# Shaping a minibinder for a Frigoribacterium protein

The target is a Frigoribacterium protein, or possibly one domain of it, from the polyketide cyclase / dehydrase and lipid transport family. Its binding site is a surface of beta strands bordered by loops and helix.

Target sequence: MPEWWAQSITVRYEQARGMPLPGQQDDGTFSVAVSRSLRGEPLELLDLGVERFAPFAGGDPEATSRTAGHPTALWRLEGDVRLELTVSPGAGGTCVVTLAQSRLRLPERVEPAREALIRAFRVMGDRQN

Starting binder, 87 residues: LSVEEVKKLSPKKRAIFISMVYAVNALIAAGLGGNTPFTFEYDPDLVGDDDDGDDEEFIKLSLAKIQQFSNQNPEEFQRFLKEIESL

A model of the two together, with the target as the first chain:
């Protein structure tokens, strides 16, 4: 079985003096995102993601949009944390599937959330092996 | 990184660069700010020959989008370029 690995490219914004913590937004809450290129049609990938991420997200999405510029699904998690799945166009025959958590209240939640998103994507891919 | 330099990348490296452009666009489409830790996972086997990577107009638009994002994260952008060169 070939290993499905990602090369990880982390991008962060840093400011001088009084620097915000990694992931900290203007309202003081924290966000983190992971994305992956997958072959497929946008709505098929949205439906696949909603089904495959449901155990991670705790059930069905609170909202979906199939007719917006980019298909999306949104879950509300514990503590008013938001999980959003977005499917956007990718290179030749692929789409970029992005899974983001936002409104995290504590800075120490960012790295565990990022790792959990990475695991959610890898469980999705590894299931086909 | 210029249009000419992108056109000179090997097909595999150019496809990876274009995939990063799409990943940056997805981050922007999700409404996430530049201070959002962002991890792009790509499959090297999916990044073989790319059909739209040679379109000069697409490359120019892609570079403009990446430049806007990289202005907020110049050190991370340089690290990304070095990773592309190492592949």
């Amino acid at each position: 079985m070939p290993e499905w690995w990602a090369q990880s490219i982390t991008v962060r914004y840093e400011q001088a003096r009084g620097m915000p913590l990694p992931g900290q937004q203007d309202d003081g809450t924290f966000s983190v995102a992971v994305s992956r290129s997958l072959r497929g049609e946008p709505l098929e990938l949205l439906d696949l993601g909603v089904e495959r991420f449901a155990p991670f997200a705790g059930g069905d999405p609170e909202a979906t949009s199939r007719t917006a510029g980019h298909p999306t699904a949104l879950w509300r998690l514990e503590g008013d944390v938001r999980l959003e799945l977005t499917v956007s166009p990718g290179a030749g025959g692929t789409c970029v599937v992005t899974l983001a958590q936002s409104r995290l209240r504590l800075p120490e939640r960012v790295e565990p959330a990022r790792e959990a998103l990475i695991r959610a994507f890898r469980v999705m891919g590894d299931r086909q092996n | 990184l210029s249009v000419e330099e992108v056109k000179k990348l090997s097909p595999k490296k150019r496809a990876i660069f274009i995939s990063m452009v799409y990943a940056v666009n997805a981050l922007i489409a999700a409404g996430l700010g530049g201070n959002t830790p962002f991890t792009f996972e790509y499959d090297p086997d999916l990044v073989g020959d790319d059909d739209d990577g040679d379109d000069e107009e697409f490359i120019k638009l892609s570079l403009a989008k990446i430049q806007q994002f990289s202005n907020q994260n110049p050190e991370e952008f340089q690290r990304f370029l070095k990773e592309i060169e190492s592949l």

The binder's second helix lies over the target's strands, and its own strand pairs with the backbone of target A33 and S35. Every structure and outcome here is a computational prediction, with nothing measured. Each candidate carries one or more swaps in the binder and is compared with the parent, the best design so far.

## 1. A23L

Binder A23, in the second helix, only grazes target S35 and V96. Is A23L predicted to raise binding?

It isn't; binding is flat, and the parent stays. Leucine rests against target S35 and T98, but small gains and losses elsewhere may cancel out.

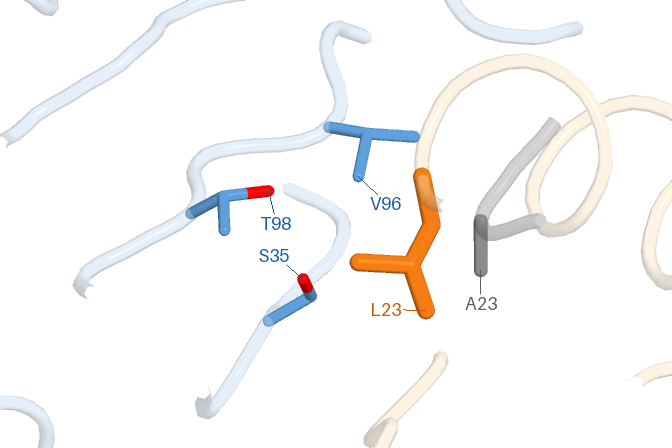
A23L beside target S35, V96 and T98, with the old side chain gray, the new one orange and target residues blue. Throughout, dashed lines are the polar contacts of just the one model drawn; the discussion ignores those that don't recur across predictions.

## 2. A30V/N35D/E83Q

Binder A30 brushes target E84, and binder E83 brushes target S8 and I9. In a binder loop, N35 hydrogen-bonds to the backbone of target L21, G23 and Q24. Is A30V/N35D/E83Q predicted to be the better binder?

No, it is predicted worse and dropped, though its placement is uncertain. Aspartate cannot donate hydrogen bonds as asparagine's amide does, which could matter, but no swap is tested alone.

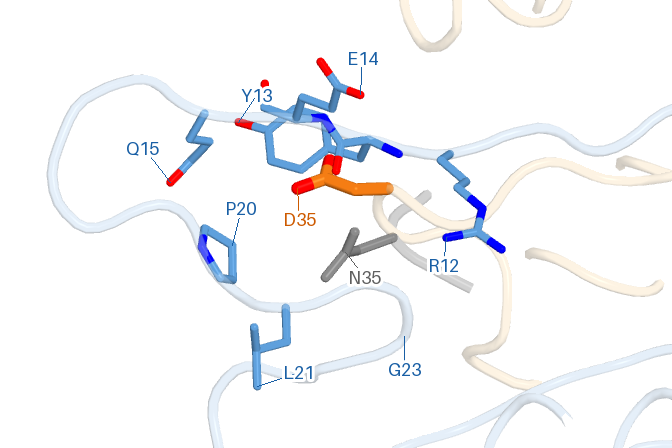
N35D, laid onto the parent's pose, near target Y13, L21 and G23.

## 3. F38Y/F40M/E41Y

In the binder's strand, F38 touches target V11 and A33, F40 touches S35, and E41 touches A6 while pairing with the S35 backbone. Is F38Y/F40M/E41Y expected to enhance or reduce affinity?

It is expected to reduce it sharply, so the parent stays. No reliable pose emerges. Changing so much of the strand may disturb its pairing, but the cause is unresolved.

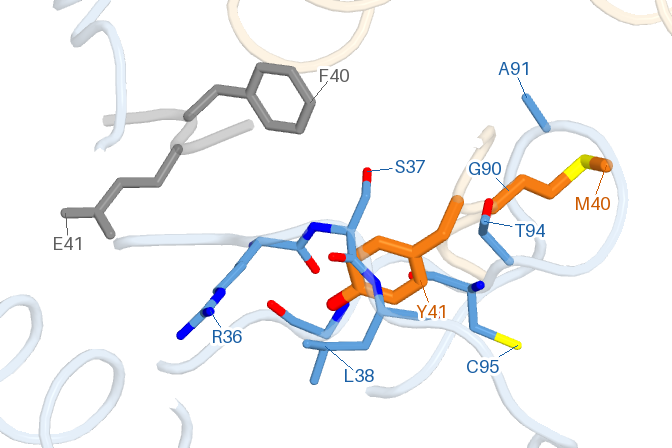
E41Y and F40M, laid onto the parent's pose, near target R36, S37, L38 and T94.

## 4. E76Q

Binder E76, in the fourth helix, lies against target T10 and V11. With E76Q, does the modelled binder hold on any differently?

Not really, and the swap is left behind. The uncharged glutamine touches target Y13 and hydrogen-bonds to the E14 backbone, apparently trading one set of contacts for an equivalent one.

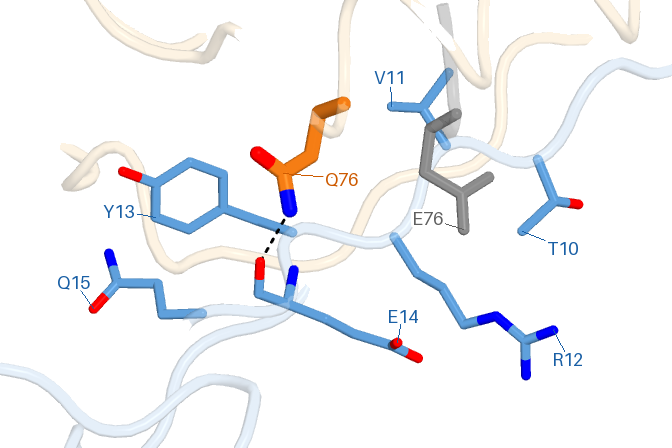
E76Q beside target T10, V11, Y13 and E14.

## 5. A23P

Binder A23 makes only glancing contact with target S35 and V96. Does A23P improve predicted binding?

Yes, and this candidate becomes the parent. Proline sits against target S88 and V96, and the pose shifts. Binder S19 now hydrogen-bonds to the target's A91 backbone, and binder L32 reaches target Q25 and S102. The gain may owe more to this reseating than to proline's own contacts.

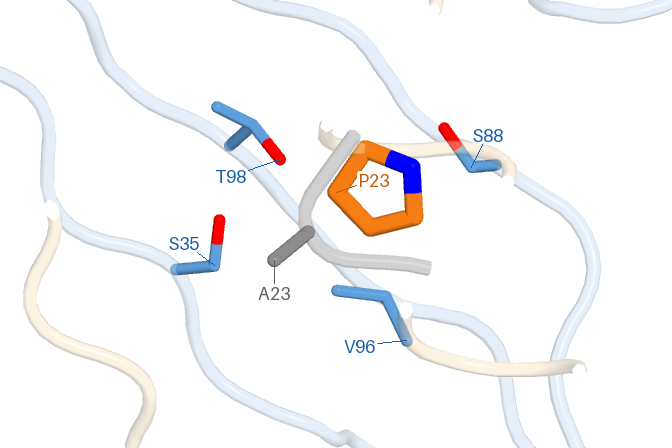
A23P, with the old binder laid onto the new pose, beside target S35, S88, V96 and T98.

## 6. Y22V

Binder Y22, in the second helix, rests on target H70 and P89. Is Y22V predicted to raise binding?

It isn't; it lowers it, and tyrosine stays. Valine touches target S88 instead, while binder P23 leaves S88 and binder S19 loses its bond to A91. The swap seems to undo part of the parent's seating.

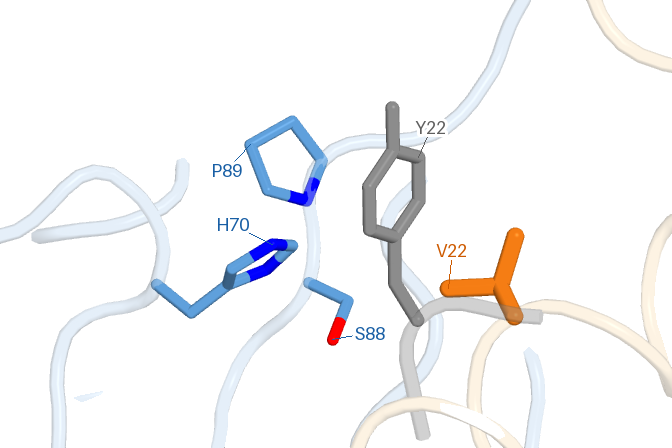
Y22V beside target H70, S88 and P89.

## 7. A29R

Binder A29, also in the second helix, has no lasting contact with the target. Is A29R predicted to be the better binder?

No, it is predicted worse and set aside. Arginine finds no steady partner either. The pose shifts and binder P23 loses target S88, so the cost is probably indirect.

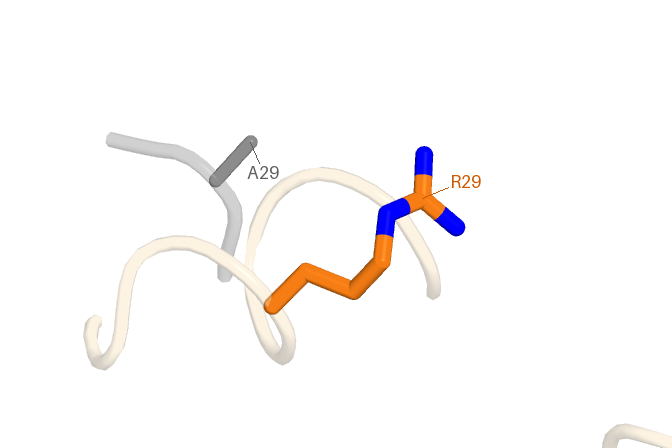
A29R, with no target residue close enough to be drawn.

## 8. S19D/P23G/T39E

Binder S19 hydrogen-bonds to the target's A91 backbone, P23 rests on target S88 and V96, and T39 pairs with the backbone of target A33 and S35. Is S19D/P23G/T39E expected to enhance or reduce affinity?

It is expected to enhance it, and all three swaps carry forward. D19 keeps the A91 bond, adds hydrogen bonds to target S37 and T94, and touches V96. E39 keeps the strand pairing and forms a salt bridge with target R114, while G23 scarcely meets the target. Both acids find plausible partners, but their shares of the gain cannot be separated.

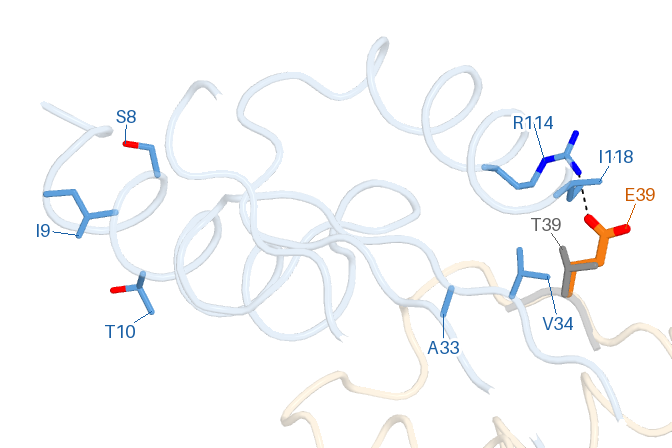
T39E beside target A33, V34, R114 and I118.

## 9. A29R

In this parent, binder A29 still lacks a steady target contact. With A29R, does the modelled binder hold on any differently?

Not really, so alanine stays. Arginine now touches target H70, to no evident benefit. Having helped neither parent, it seems to offer little at this position.

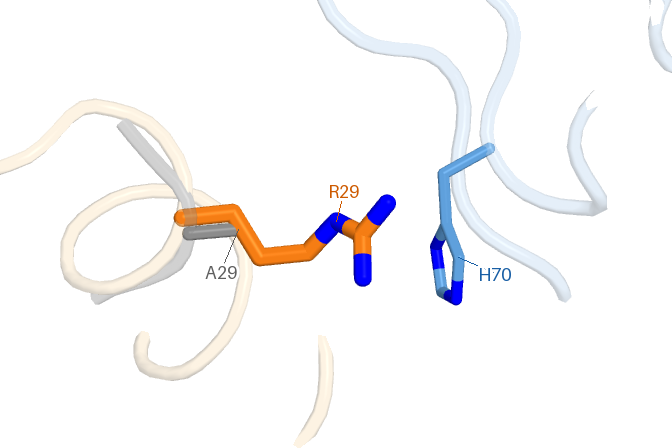
A29R beside target H70.

## 10. D19T/A26N/P37F

Binder D19 bonds to target S37, T94 and A91, and A26 rests on target T86 and T98. In the binder's loop, P37 touches target G23 and V32 and pairs with A33. Does D19T/A26N/P37F improve predicted binding?

No, it makes it much worse and is discarded. The pose shifts, and T19 keeps only the contact with target V96. N26 adds hydrogen bonds to target S88, T98 and the V96 backbone, and F37 reaches R114. These additions may not repay the loss of aspartate's bonds, though no swap is isolated.

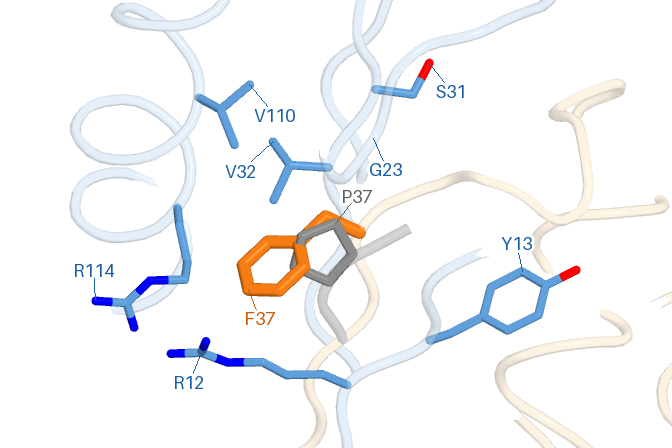
P37F beside target G23, S31, V32 and R114.

## 11. D19F/G23D/L27F

Along the second helix, binder D19 bonds to target S37, T94 and A91, G23 skims S35, V96 and T98, and L27 rests on A33. Is D19F/G23D/L27F predicted to raise binding?

It isn't; it lowers it greatly, and the parent stays. The complex cannot be placed with confidence. Phenylalanine cannot make aspartate's side-chain bonds, and three larger residues may crowd this helix face.

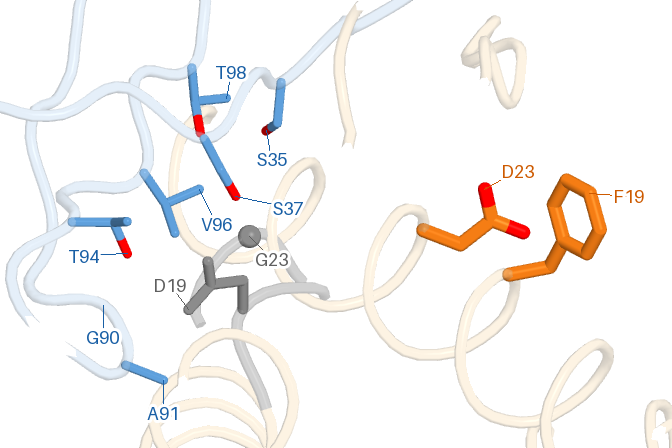
D19F and G23D, laid onto the parent's pose, near target S35, S37, T94, V96 and T98.

## 12. D19H

Binder D19 touches target V96 and hydrogen-bonds to S37, T94 and the A91 backbone. Is D19H predicted to be the better binder?

No, it is predicted worse, so aspartate stays. Histidine keeps the S37, T94 and V96 contacts but loses the A91 bond, and binder I18 also leaves A91. This single swap suggests that a compact carboxylate satisfies these partners better than a ring can.

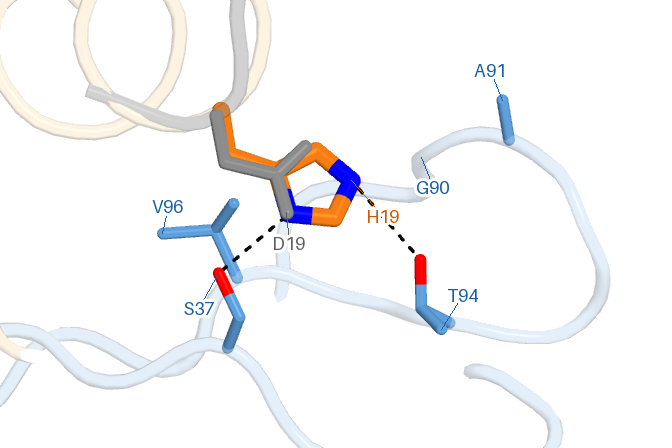
D19H beside target S37, A91, T94 and V96.

## 13. Y22V

Binder Y22 now lies against target P89 and G90. Is Y22V expected to enhance or reduce affinity?

It is expected to enhance it, and this candidate becomes the parent. Valine settles on target S88 and V96. The same swap hurt in candidate 6, before D19, G23 and E39 arrived. Perhaps glycine next door leaves valine room to reach V96, or D19 now holds the helix in place.

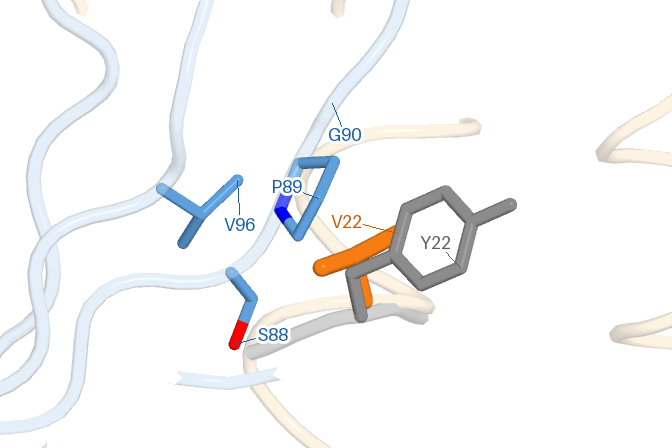
Y22V beside target S88, P89, G90 and V96.

## 14. V22A/A26S/F38N

Binder V22 touches target S88 and V96, A26 touches T98, and F38 covers A33, V34 and S35. With V22A/A26S/F38N, does the modelled binder hold on any differently?

Yes, it loses much of its hold and is dropped. A22 keeps only V96. S26 touches target T86 and bonds to S88, while N38 touches A33, bonds to S35 and loses V34. The new hydrogen bonds probably fail to replace lost nonpolar packing, though no one swap can be blamed.

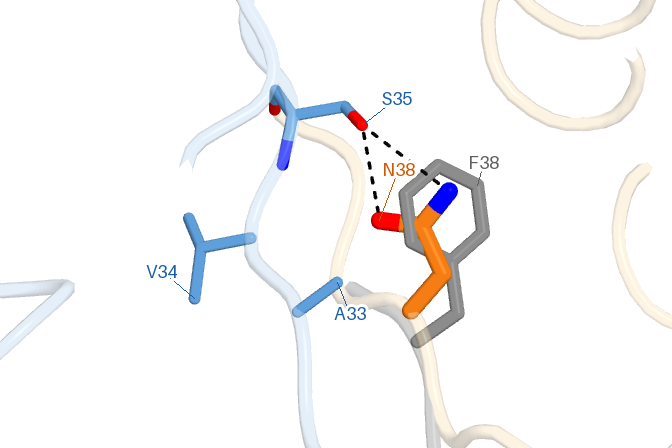
F38N beside target A33, V34 and S35.

## 15. P37L

Binder P37 touches target G23 and V32 and pairs with the A33 backbone. Does P37L improve predicted binding?

No, it is roughly neutral, and proline stays. Leucine adds a backbone bond to target S31 and reaches R114, but leaves G23, while binder L27 and L32 lose contacts. F37 had the same partners in candidate 10, hinting that the other swaps there contributed to the drop.

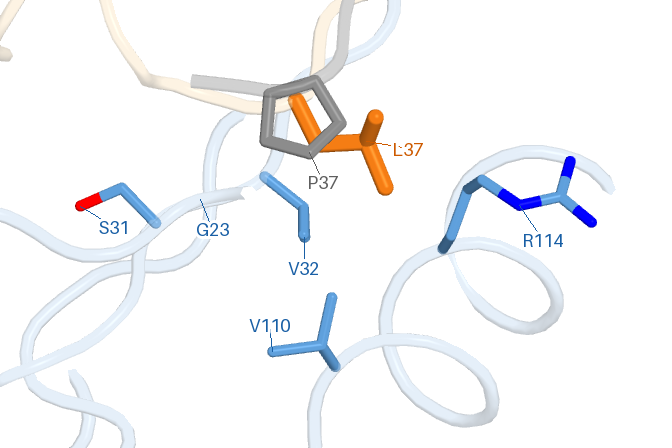
P37L beside target G23, S31, V32 and R114.

## 16. V22Q/A30M/E41K

Binder V22 rests on target S88 and V96, and A30 grazes E84. Binder E41 touches target R36 and pairs with the backbone of S35 and S37. Is V22Q/A30M/E41K predicted to raise binding?

It is, and all three swaps are kept. M30 spreads over target E84, T98 and A100, and Q22 touches P89 and V96. K41 retains the backbone pairing but leaves R36. Methionine filling space that alanine left open is a plausible reason, though it is never tested alone.

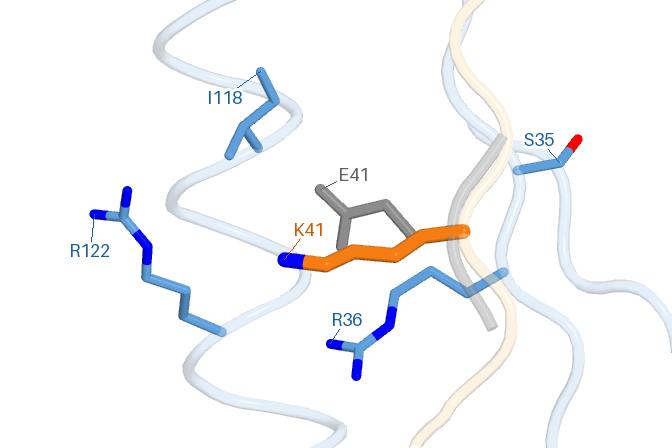
E41K near target S35, R36, I118 and R122.

## 17. G48P

Binder G48 sits in a loop with no steady target contact. Is G48P predicted to be the better binder?

No, it is predicted comparable, and the parent stays. Proline finds no lasting contact either, so any stiffening of this loop seems not to matter.

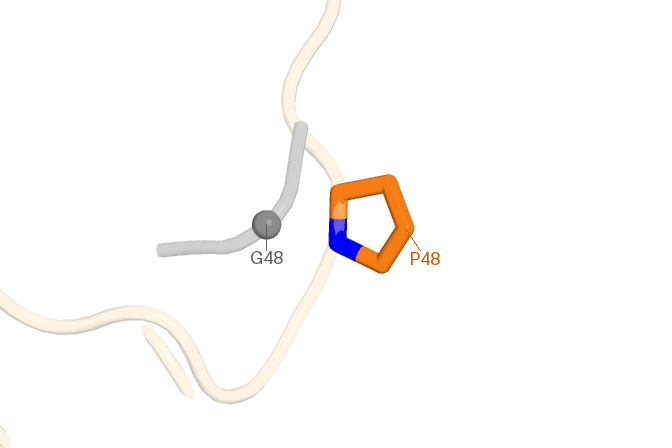
G48P, with the old binder laid onto the new pose and no target residue close enough to be drawn.

## What does this target want?

The best design is candidate 16. It carries S19D/Y22Q/A23G/A30M/T39E/E41K relative to the start and is predicted to bind far better, with a confidently modelled interface.

Final sequence: LSVEEVKKLSPKKRAIFIDMVQGVNALIAMGLGGNTPFEFKYDPDLVGDDDDGDDEEFIKLSLAKIQQFSNQNPEEFQRFLKEIESL

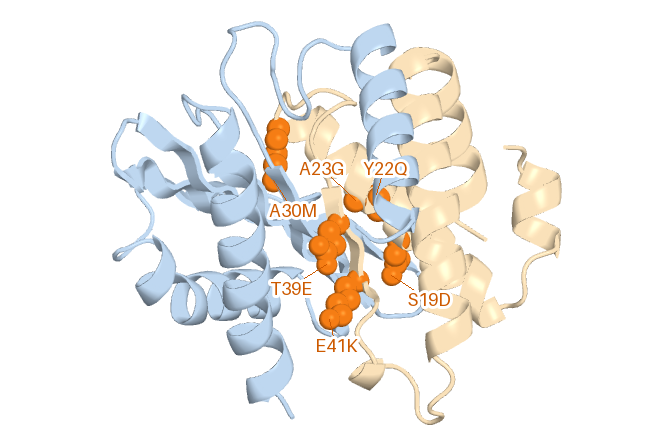
The final complex, with the target pale blue, the binder pale orange and side chains that differ from the start as orange spheres.

The predictions favor a binder strand paired with target A33, S35 and S37, with aromatic F38 covering A33 to S35 and an acid at position 39 facing target R114. Ahead of that strand, they favor keeping the N35 amide against the target's L21 to Q24 backbone.

On the binder's helix, they favor aspartate at 19 for target S37, T94 and A91, and a moderate-sized side chain at 22 that reaches V96 once D19, G23 and E39 are present. Small residues at 23 and 26 and a long nonpolar one at 30 complete that face, although these preferences come largely from combined swaps.

The predictions argue against replacing D19 and against arginine at 29. Candidates that crowd the helix face, or trade nonpolar packing at 26 and 38 for polar groups, also fare poorly. A swap's predicted value can reverse between parents, so each needs judging in its own setting.